User: What is the target, and where is the site?

Expert: It is a RelE family toxin of a type II toxin-antitoxin system, from an uncultured Tessaracoccus. The site spans a face of strands, with adjoining loops and the start of a helix.

User: The target's sequence is: MAWTIEFTTKAAKAFRKLDKPVQRRIATFLRDVADGEPRRKGKPLKADLAGLWRWPVGDWRVVANLEDDVLLILVVDVDHRSRVYTQ
The starting binder, a nanobody, is: EVQLQASGGGFVQPGGSLRLSCAASGATDDVSIMGWFRQAPGKEREFVSAIIWDSGRYHYYADSVKGRFTISRDNSKNTVYLQMNSLRAEDTATYYCAWLEVSVRRGVYEYWGQGTQVTVSS

Modelled complex:
């Protein structure tokens, strides 16, 4: 069960601003969850319109919309955990 | 704070068409997901369609409306549209638009518009 990873325009811009080691770490993490069960790690964010999921990757957080019907992980934002996201 | 204005509802005969609009003001640069729900009398609110704002590439439909409804957006007006074709009596409902903003830094915010009534009747 392999998921496709894509980035929104905004998330891609945020990702490209990260130091390259951080980019590699996040990309490796995303490939790992895409090969298996994306919800095995991380936690849900409650929203009626979307299946939002958040993962920790070191000091960074990745939020994505998970689309089970088409097996898509759509990354919507990436940022540093010191700017804590609270629902 | 995002404020939503939904419009375009009305009376239409079976087989007819309507186009709903949902205009947003106060939206930020955060990634946004917009969509439509509907609620008929005596039923729970159900998902209709959604679109990922910043790319417009990803759009989703409930099975009951696939092939008949099309969601789209106009970036220049912060407006999402629902083109409803081949309307049936079962599509009669109040249609609500919703706007979701997602940010690691600021969190998740979901905003709802006022409903617009769609009535499909002979």
């Amino acid at each position: 069960m392999a998921w496709t990873i894509e980035f929104t325009t905004k998330a891609a811009k945020a990702f490209r601003k990260l130091d390259k080691p951080v980019q590699r770490r996040i990309a490796t993490f995303l490939r790992d969850v895409a090969d298996g069960e994306p919800r095995r790690k991380g936690k849900p964010l409650k929203a009626d319109l979307a299946g939002l999921w958040r993962w920790p990757v070191g000091d960074w957080r990745v939020v994505a919309n998970l689309e089970d019907d088409v097996l898509l992980i759509l990354v919507v934002d990436v940022d540093h955990r010191s700017r804590v996201y609270t629902q | 704070e995002v404020q939503l204005q939904a419009s375009g509802g009305g009376f239409v005969q079976p087989g007819g068409s309507l186009r709903l609009s949902c205009a947003a003001s106060g939206a930020t640069d955060d990634v946004s997901i917009m969509g439509w729900f509907r609620q008929a009398p005596g039923k729970e609110r159900e998902f209709v369609s959604a679109i990922i704002w910043d790319s417009g590439r990803y759009h989703y439909y409930a099975d009951s409306v696939k092939g008949r409804f099309t969601i789209s957006r106009d970036n220049s007006k912060n407006t999402v549209y629902l083109q409803m074709n081949s309307l049936r009596a079962e599509d009669t409902a109040t249609y609500y638009c919703a706007w979701l903003e997602v940010s690691v830094r600021r969190g998740v915010y979901e905003y709802w518009g006022q409903g617009t009534q769609v009535t499909v009747s002979s």

Expert: Numbering is sequential along each chain, with no antibody scheme. Nothing here is made or measured; all structures and binding effects are computed.

User: In the binder, CDR1 Ile33 grazes target Leu49 and Ala50, CDR2 Tyr58 hydrogen-bonds to target Glu6 and lies against Leu72 and Leu74, and CDR3 Gly107 has no steady partner. Is Ile33Arg + Tyr58Pro + Gly107Trp predicted to bind more strongly?

Expert: No, far more weakly, with no reliable placement. Proline lacks tyrosine's hydroxyl and aromatic ring, a plausible cause, though any of the mutations could contribute.

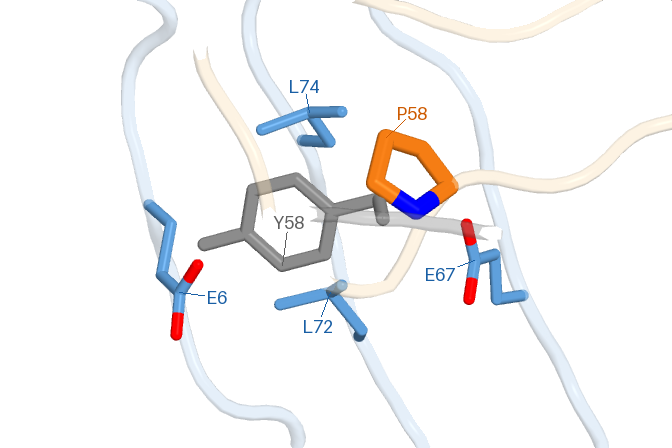
Tyr58Pro with target Glu6, Leu72 and Leu74; old side chains are gray, new ones orange and target residues blue. In every panel, a dashed line is a polar contact in that particular model; the description keeps to bonds found in a majority of the models.

User: CDR1 Asp29 brushes target Lys10. CDR3 Val104 nestles among target Arg61, Val63 and Asp77 to Asp79, its backbone hydrogen-bonding to Asp77. Is Asp29Phe + Val104Pro expected to bind worse?

Expert: Yes, worse, and its pose is uncertain. Proline has no amide hydrogen and may disrupt that backbone bond, but it isn't tried alone.

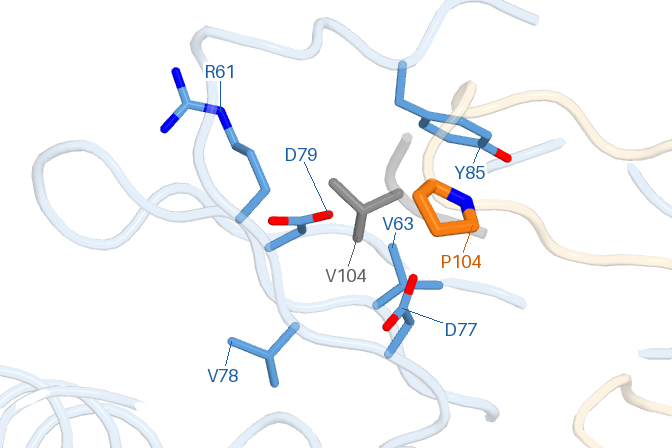
Val104Pro overlaid near target Arg61, Val63 and Asp77.

User: CDR2 Asp54 touches target Thr8 and Thr9 and hydrogen-bonds to the backbone of Thr9 and Lys10. CDR3 Val102 contacts target Leu52 and Val76. Does Asp54Gln + Val102Phe + Val104His retain less predicted affinity?

Expert: Yes, much less, without a dependable pose. Each replacement is larger, so crowding is possible, and glutamine gives up a charge suited to a helix's start.

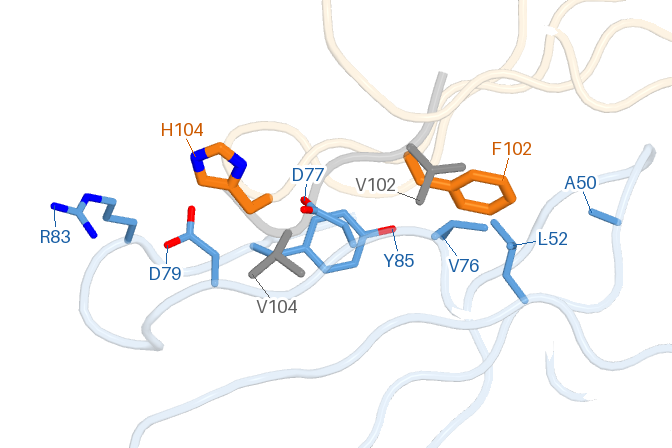
Val104His + Val102Phe overlaid near target Leu52, Val76 and Asp77.

User: In CDR3, Ala98 touches target Leu49, Arg106 has no lasting contact, and Glu110 hydrogen-bonds to the backbone of target Asp48 and Leu49, despite Asp48's like charge. Does Ala98Val + Arg106Thr + Glu110Arg enhance predicted binding?

Expert: No, it is about unaltered, though the pose changes. Arg110 forms a salt bridge with target Glu67, Thr106 grazes target Leu49, and Val98 has no steady partner. The new bridge may offset the lost hydrogen bonds. The starting design remains the incumbent.

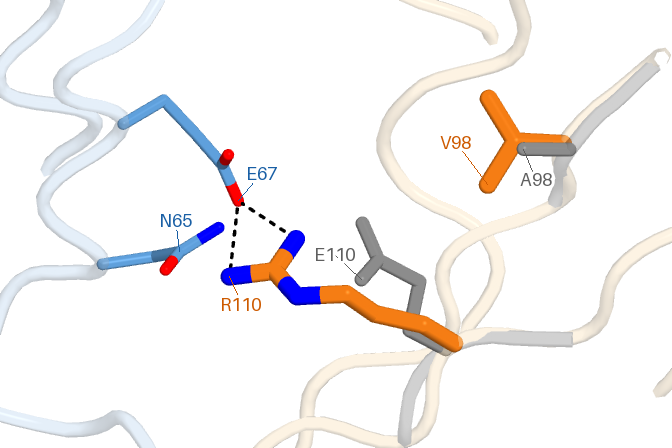
Glu110Arg + Ala98Val in the new pose, old binder overlaid, with target Asn65 and Glu67.

User: CDR2 Trp53 makes no steady contact, while CDR3 Val108 rests on target Leu45 and Leu52. Does Trp53Ser + Val108Thr appear stronger in the model?

Expert: No, weaker, with no clear pose. Trp53 might support its loop, or threonine might suit the leucines less here; the effects can't be separated.

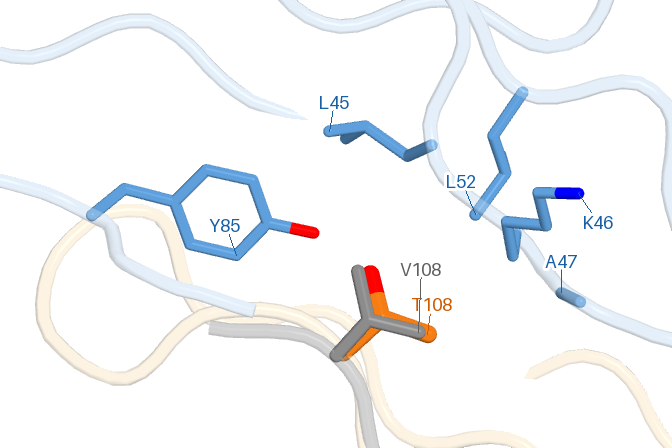
Val108Thr overlaid near target Leu45 and Leu52.

User: CDR3 Arg105 forms a salt bridge with target Asp79 and lies against the like-charged Arg83. Is Arg105Asp predicted to bind worse?

Expert: Yes, worse, and it can't be placed reliably. Reversing the charge probably turns attraction to Asp79 into repulsion, outweighing any relief near Arg83.

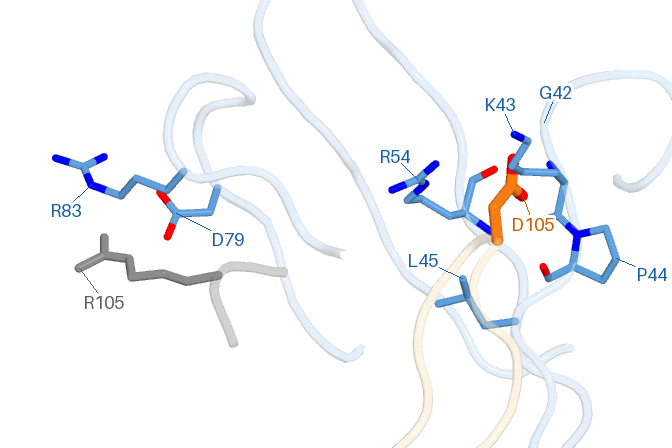
Arg105Asp overlaid near target Asp79 and Arg83.

User: CDR2 Ile52 contacts target Leu74, and Arg106 is unengaged. Does Ile52Leu + Arg106Lys retain less computed affinity?

Expert: No, about the same, so the incumbent stays. Leu52 of the binder meets target Thr8 instead, and Lys106 remains free. Binder Asp30 gains a salt bridge with target Lys10, while Asp54 loses its packing against Thr9. These conservative swaps seem to trade contacts evenly.

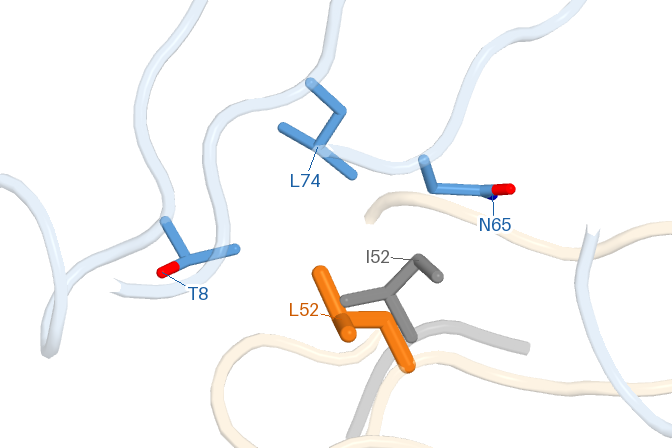
Ile52Leu with target Thr8, Asn65 and Leu74.

User: Returning to Val108, beside target Leu45 and Leu52, does Val108Ser enhance predicted binding?

Expert: No, it reduces it, leaving the pose unresolved. Serine probably offers the leucines too little nonpolar surface, or shapes the loop less well than a branched residue.

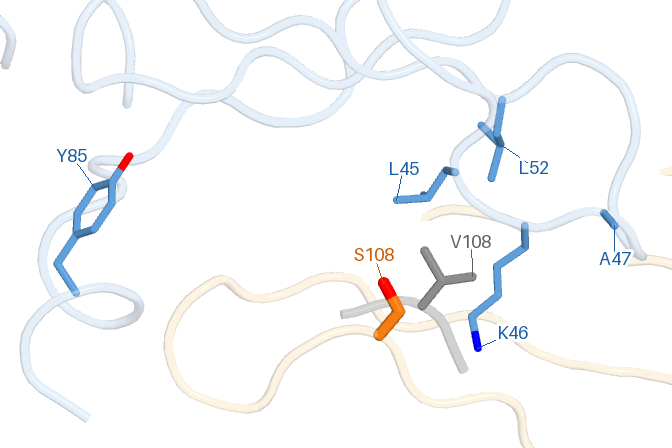
Val108Ser with target Leu45 and Leu52.

User: Gly107 has no steady target partner. Is Gly107Phe predicted to bind more strongly?

Expert: No, more weakly, without a trustworthy pose. Contacts don't explain it. CDR3 may need glycine's flexibility or small size, which also fits the earlier tryptophan mutant.

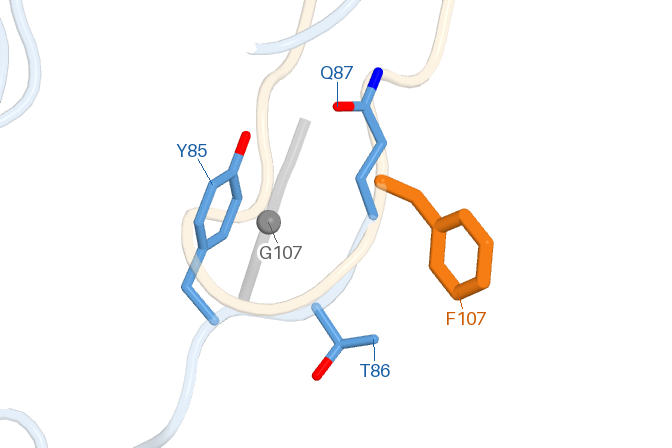
Gly107Phe overlaid near target Tyr85, Thr86 and Gln87.

User: Val102 contacts target Leu52 and Val76, neighbouring Ser103 skims target Asp77, and Arg105 pairs with target Asp79. Is Val102Leu + Ser103Ala + Arg105Ile expected to bind worse?

Expert: Yes, worse, with uncertain placement. Isoleucine cannot form the salt bridge, echoing Arg105Asp, though the other mutations may contribute.

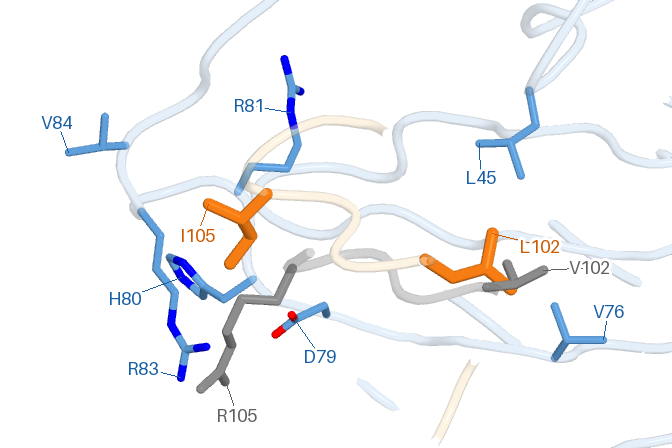
Arg105Ile + Val102Leu with target Val76, Asp79 and Arg83.

User: CDR3 Leu100 sits against target Ala47 and Leu49, and Tyr58 against target Glu6, Leu72 and Leu74. Does Tyr58Pro + Leu100Pro retain less predicted affinity?

Expert: Yes, far less, and no convincing pose emerges. The prolines remove hydrophobic surface and may distort both loops.

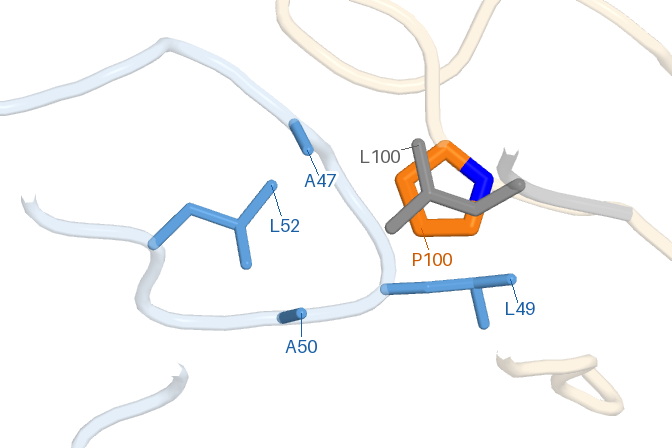
Leu100Pro overlaid near target Ala47 and Leu49.

User: At that same contact with target Ala47 and Leu49, does Leu100Ile enhance modelled binding?

Expert: No, it reduces it, and the pose is doubtful. Isoleucine is similarly hydrophobic but branches nearer the backbone, so shape seems to matter.

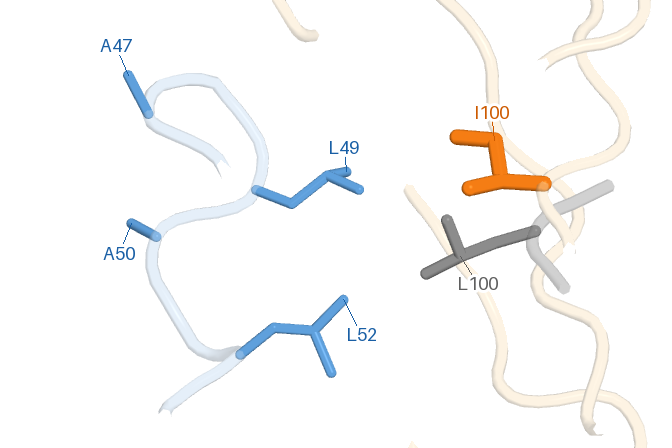
Leu100Ile with target Ala47 and Leu49.

User: Asp29 brushes target Lys10, and Ile52 contacts target Leu74. Is Asp29Gly + Ile52Phe predicted to bind more strongly?

Expert: Yes, more strongly, and it becomes the incumbent. Phe52 reaches target Asn65 and Val76 as well as Leu74. Gly29 has no steady contact, and Asp54 loses touch with target Thr8. The ring plausibly covers the strands better than isoleucine or leucine, though its effect isn't isolated.

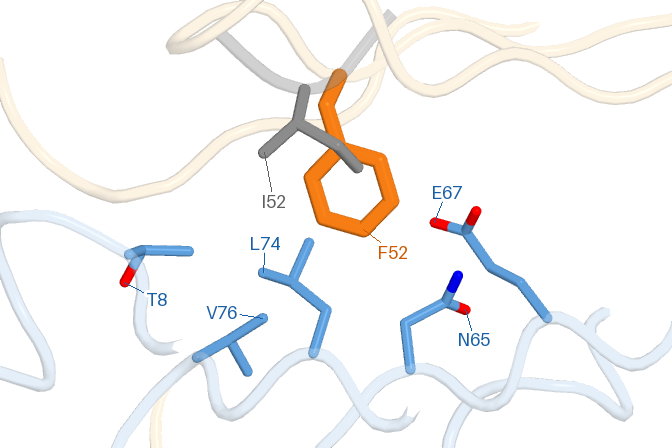
Ile52Phe with target Asn65, Leu74 and Val76.

User: In this incumbent, Leu100 contacts target Leu49 and Arg106 is free. Is Leu100Gly + Arg106His expected to bind worse?

Expert: Yes, far worse, with no reliable pose. Losing leucine's side chain is the likelier cause, since other mutants tolerate changes at binder position 106.

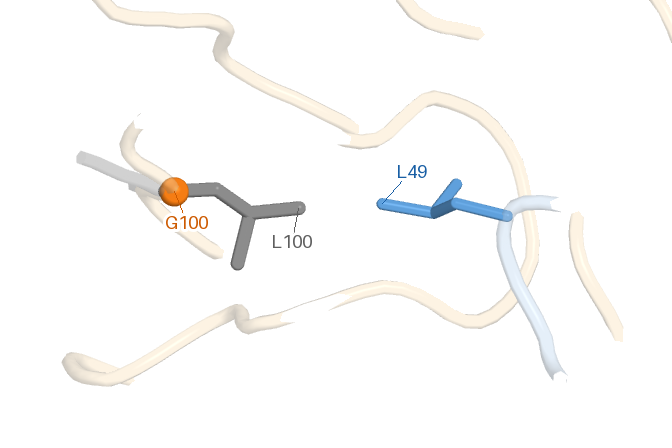
Leu100Gly overlaid near target Leu49.

User: Gly29 is unengaged, CDR1 Val31 touches target Lys10, and Val108 touches target Leu45. Does Gly29Asp + Val31Thr + Val108Thr retain less predicted affinity?

Expert: No, it holds more and becomes the incumbent. The restored Asp29 makes a backbone hydrogen bond with target Lys10. Thr31 touches target Val76 and hydrogen-bonds to its backbone, while Thr108 only grazes target Leu45 and Leu52. Binder Tyr60 loses a hydrogen bond to target Asn65, and Arg105 its packing against Asp79. The new CDR1 bonds may drive the gain. Val108Thr also appears in a weaker mutant, so it may simply be tolerated here, keeping the branching that serine lacks.

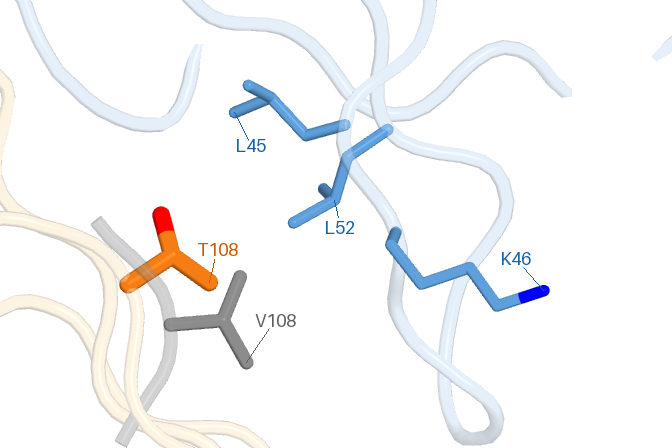
Val108Thr with target Leu45, Lys46 and Leu52.

User: CDR3 Tyr109 has no steady target contact. Does Tyr109Lys enhance predicted binding?

Expert: Yes, greatly, making this mutant the incumbent. Lys109 has no steady partner either, but binder Val102 gains a backbone hydrogen bond with target Lys10, and Arg105 again lies against Asp79. The effect seems indirect, perhaps through how CDR3 settles.

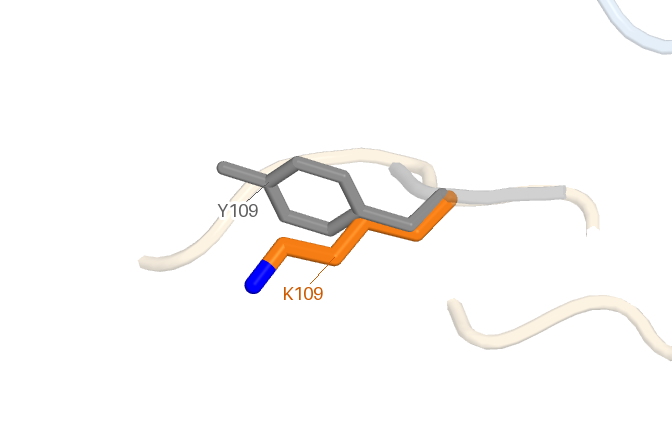
Tyr109Lys, with no target residue close enough to be drawn.

User: Asp54 bonds to the backbone of target Thr9 and Lys10, Tyr58 to target Glu6, and Val104 fits by target Arg61 and Asp77 to Asp79. Is Asp54Tyr + Tyr58Phe + Val104Tyr predicted to bind more strongly?

Expert: No, far more weakly, with no dependable placement. Phenylalanine lacks the hydroxyl for Glu6, and the new tyrosines may crowd their sites, but no single cause is isolated.

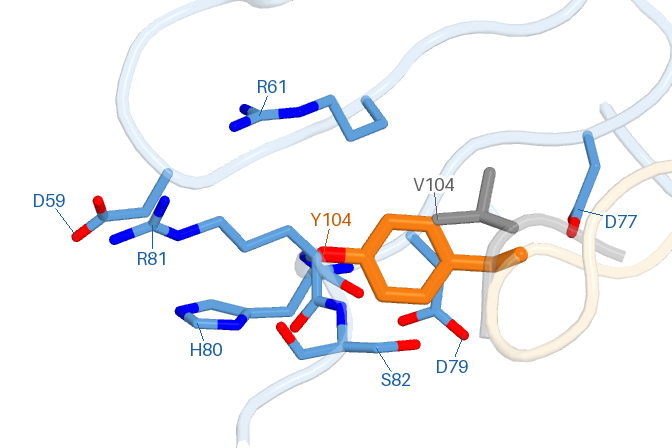
Val104Tyr overlaid near target Arg61, Asp77 and Asp79.

User: Which design is best overall?

Expert: The incumbent carrying Val31Thr + Ile52Phe + Val108Thr + Tyr109Lys. It is predicted to bind far better than the start, with a confidently modelled interface.

Its sequence is: EVQLQASGGGFVQPGGSLRLSCAASGATDDTSIMGWFRQAPGKEREFVSAIFWDSGRYHYYADSVKGRFTISRDNSKNTVYLQMNSLRAEDTATYYCAWLEVSVRRGTKEYWGQGTQVTVSS

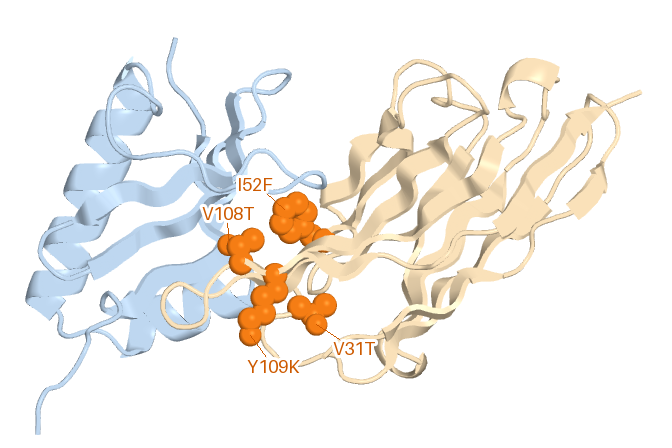
The final complex, target pale blue and binder pale orange, with side chains that differ from the start as orange spheres.

User: What does this target want from a binder?

Expert: The predictions favor hydrophobic side chains of the right shape: Phe52 over target Asn65 and Leu74, Leu100 against target Ala47 and Leu49, and compact valines at binder positions 102 and 104 along target Val76 to Asp79. Framework Phe37 also covers target Leu49.

Polar partners surround these. Binder Arg45, Arg57 and Arg105 pair with target Asp48, Glu6 and Asp79, respectively, and binder Asp30 with target Lys10. Tyr58 offers a hydroxyl to target Glu6 and a ring to Leu72 and Leu74, while binder Asp54 and Glu110 bond to target backbone. Many of these contacts are never varied alone. Away from direct contact, the predictions favor Lys109 over tyrosine and Gly107 over aromatics.

In the binder, they argue against aspartate at 105, isoleucine at 100 and serine at 108. From combined mutations, they also caution against prolines at contact positions and larger residues at 54, 102 and 104.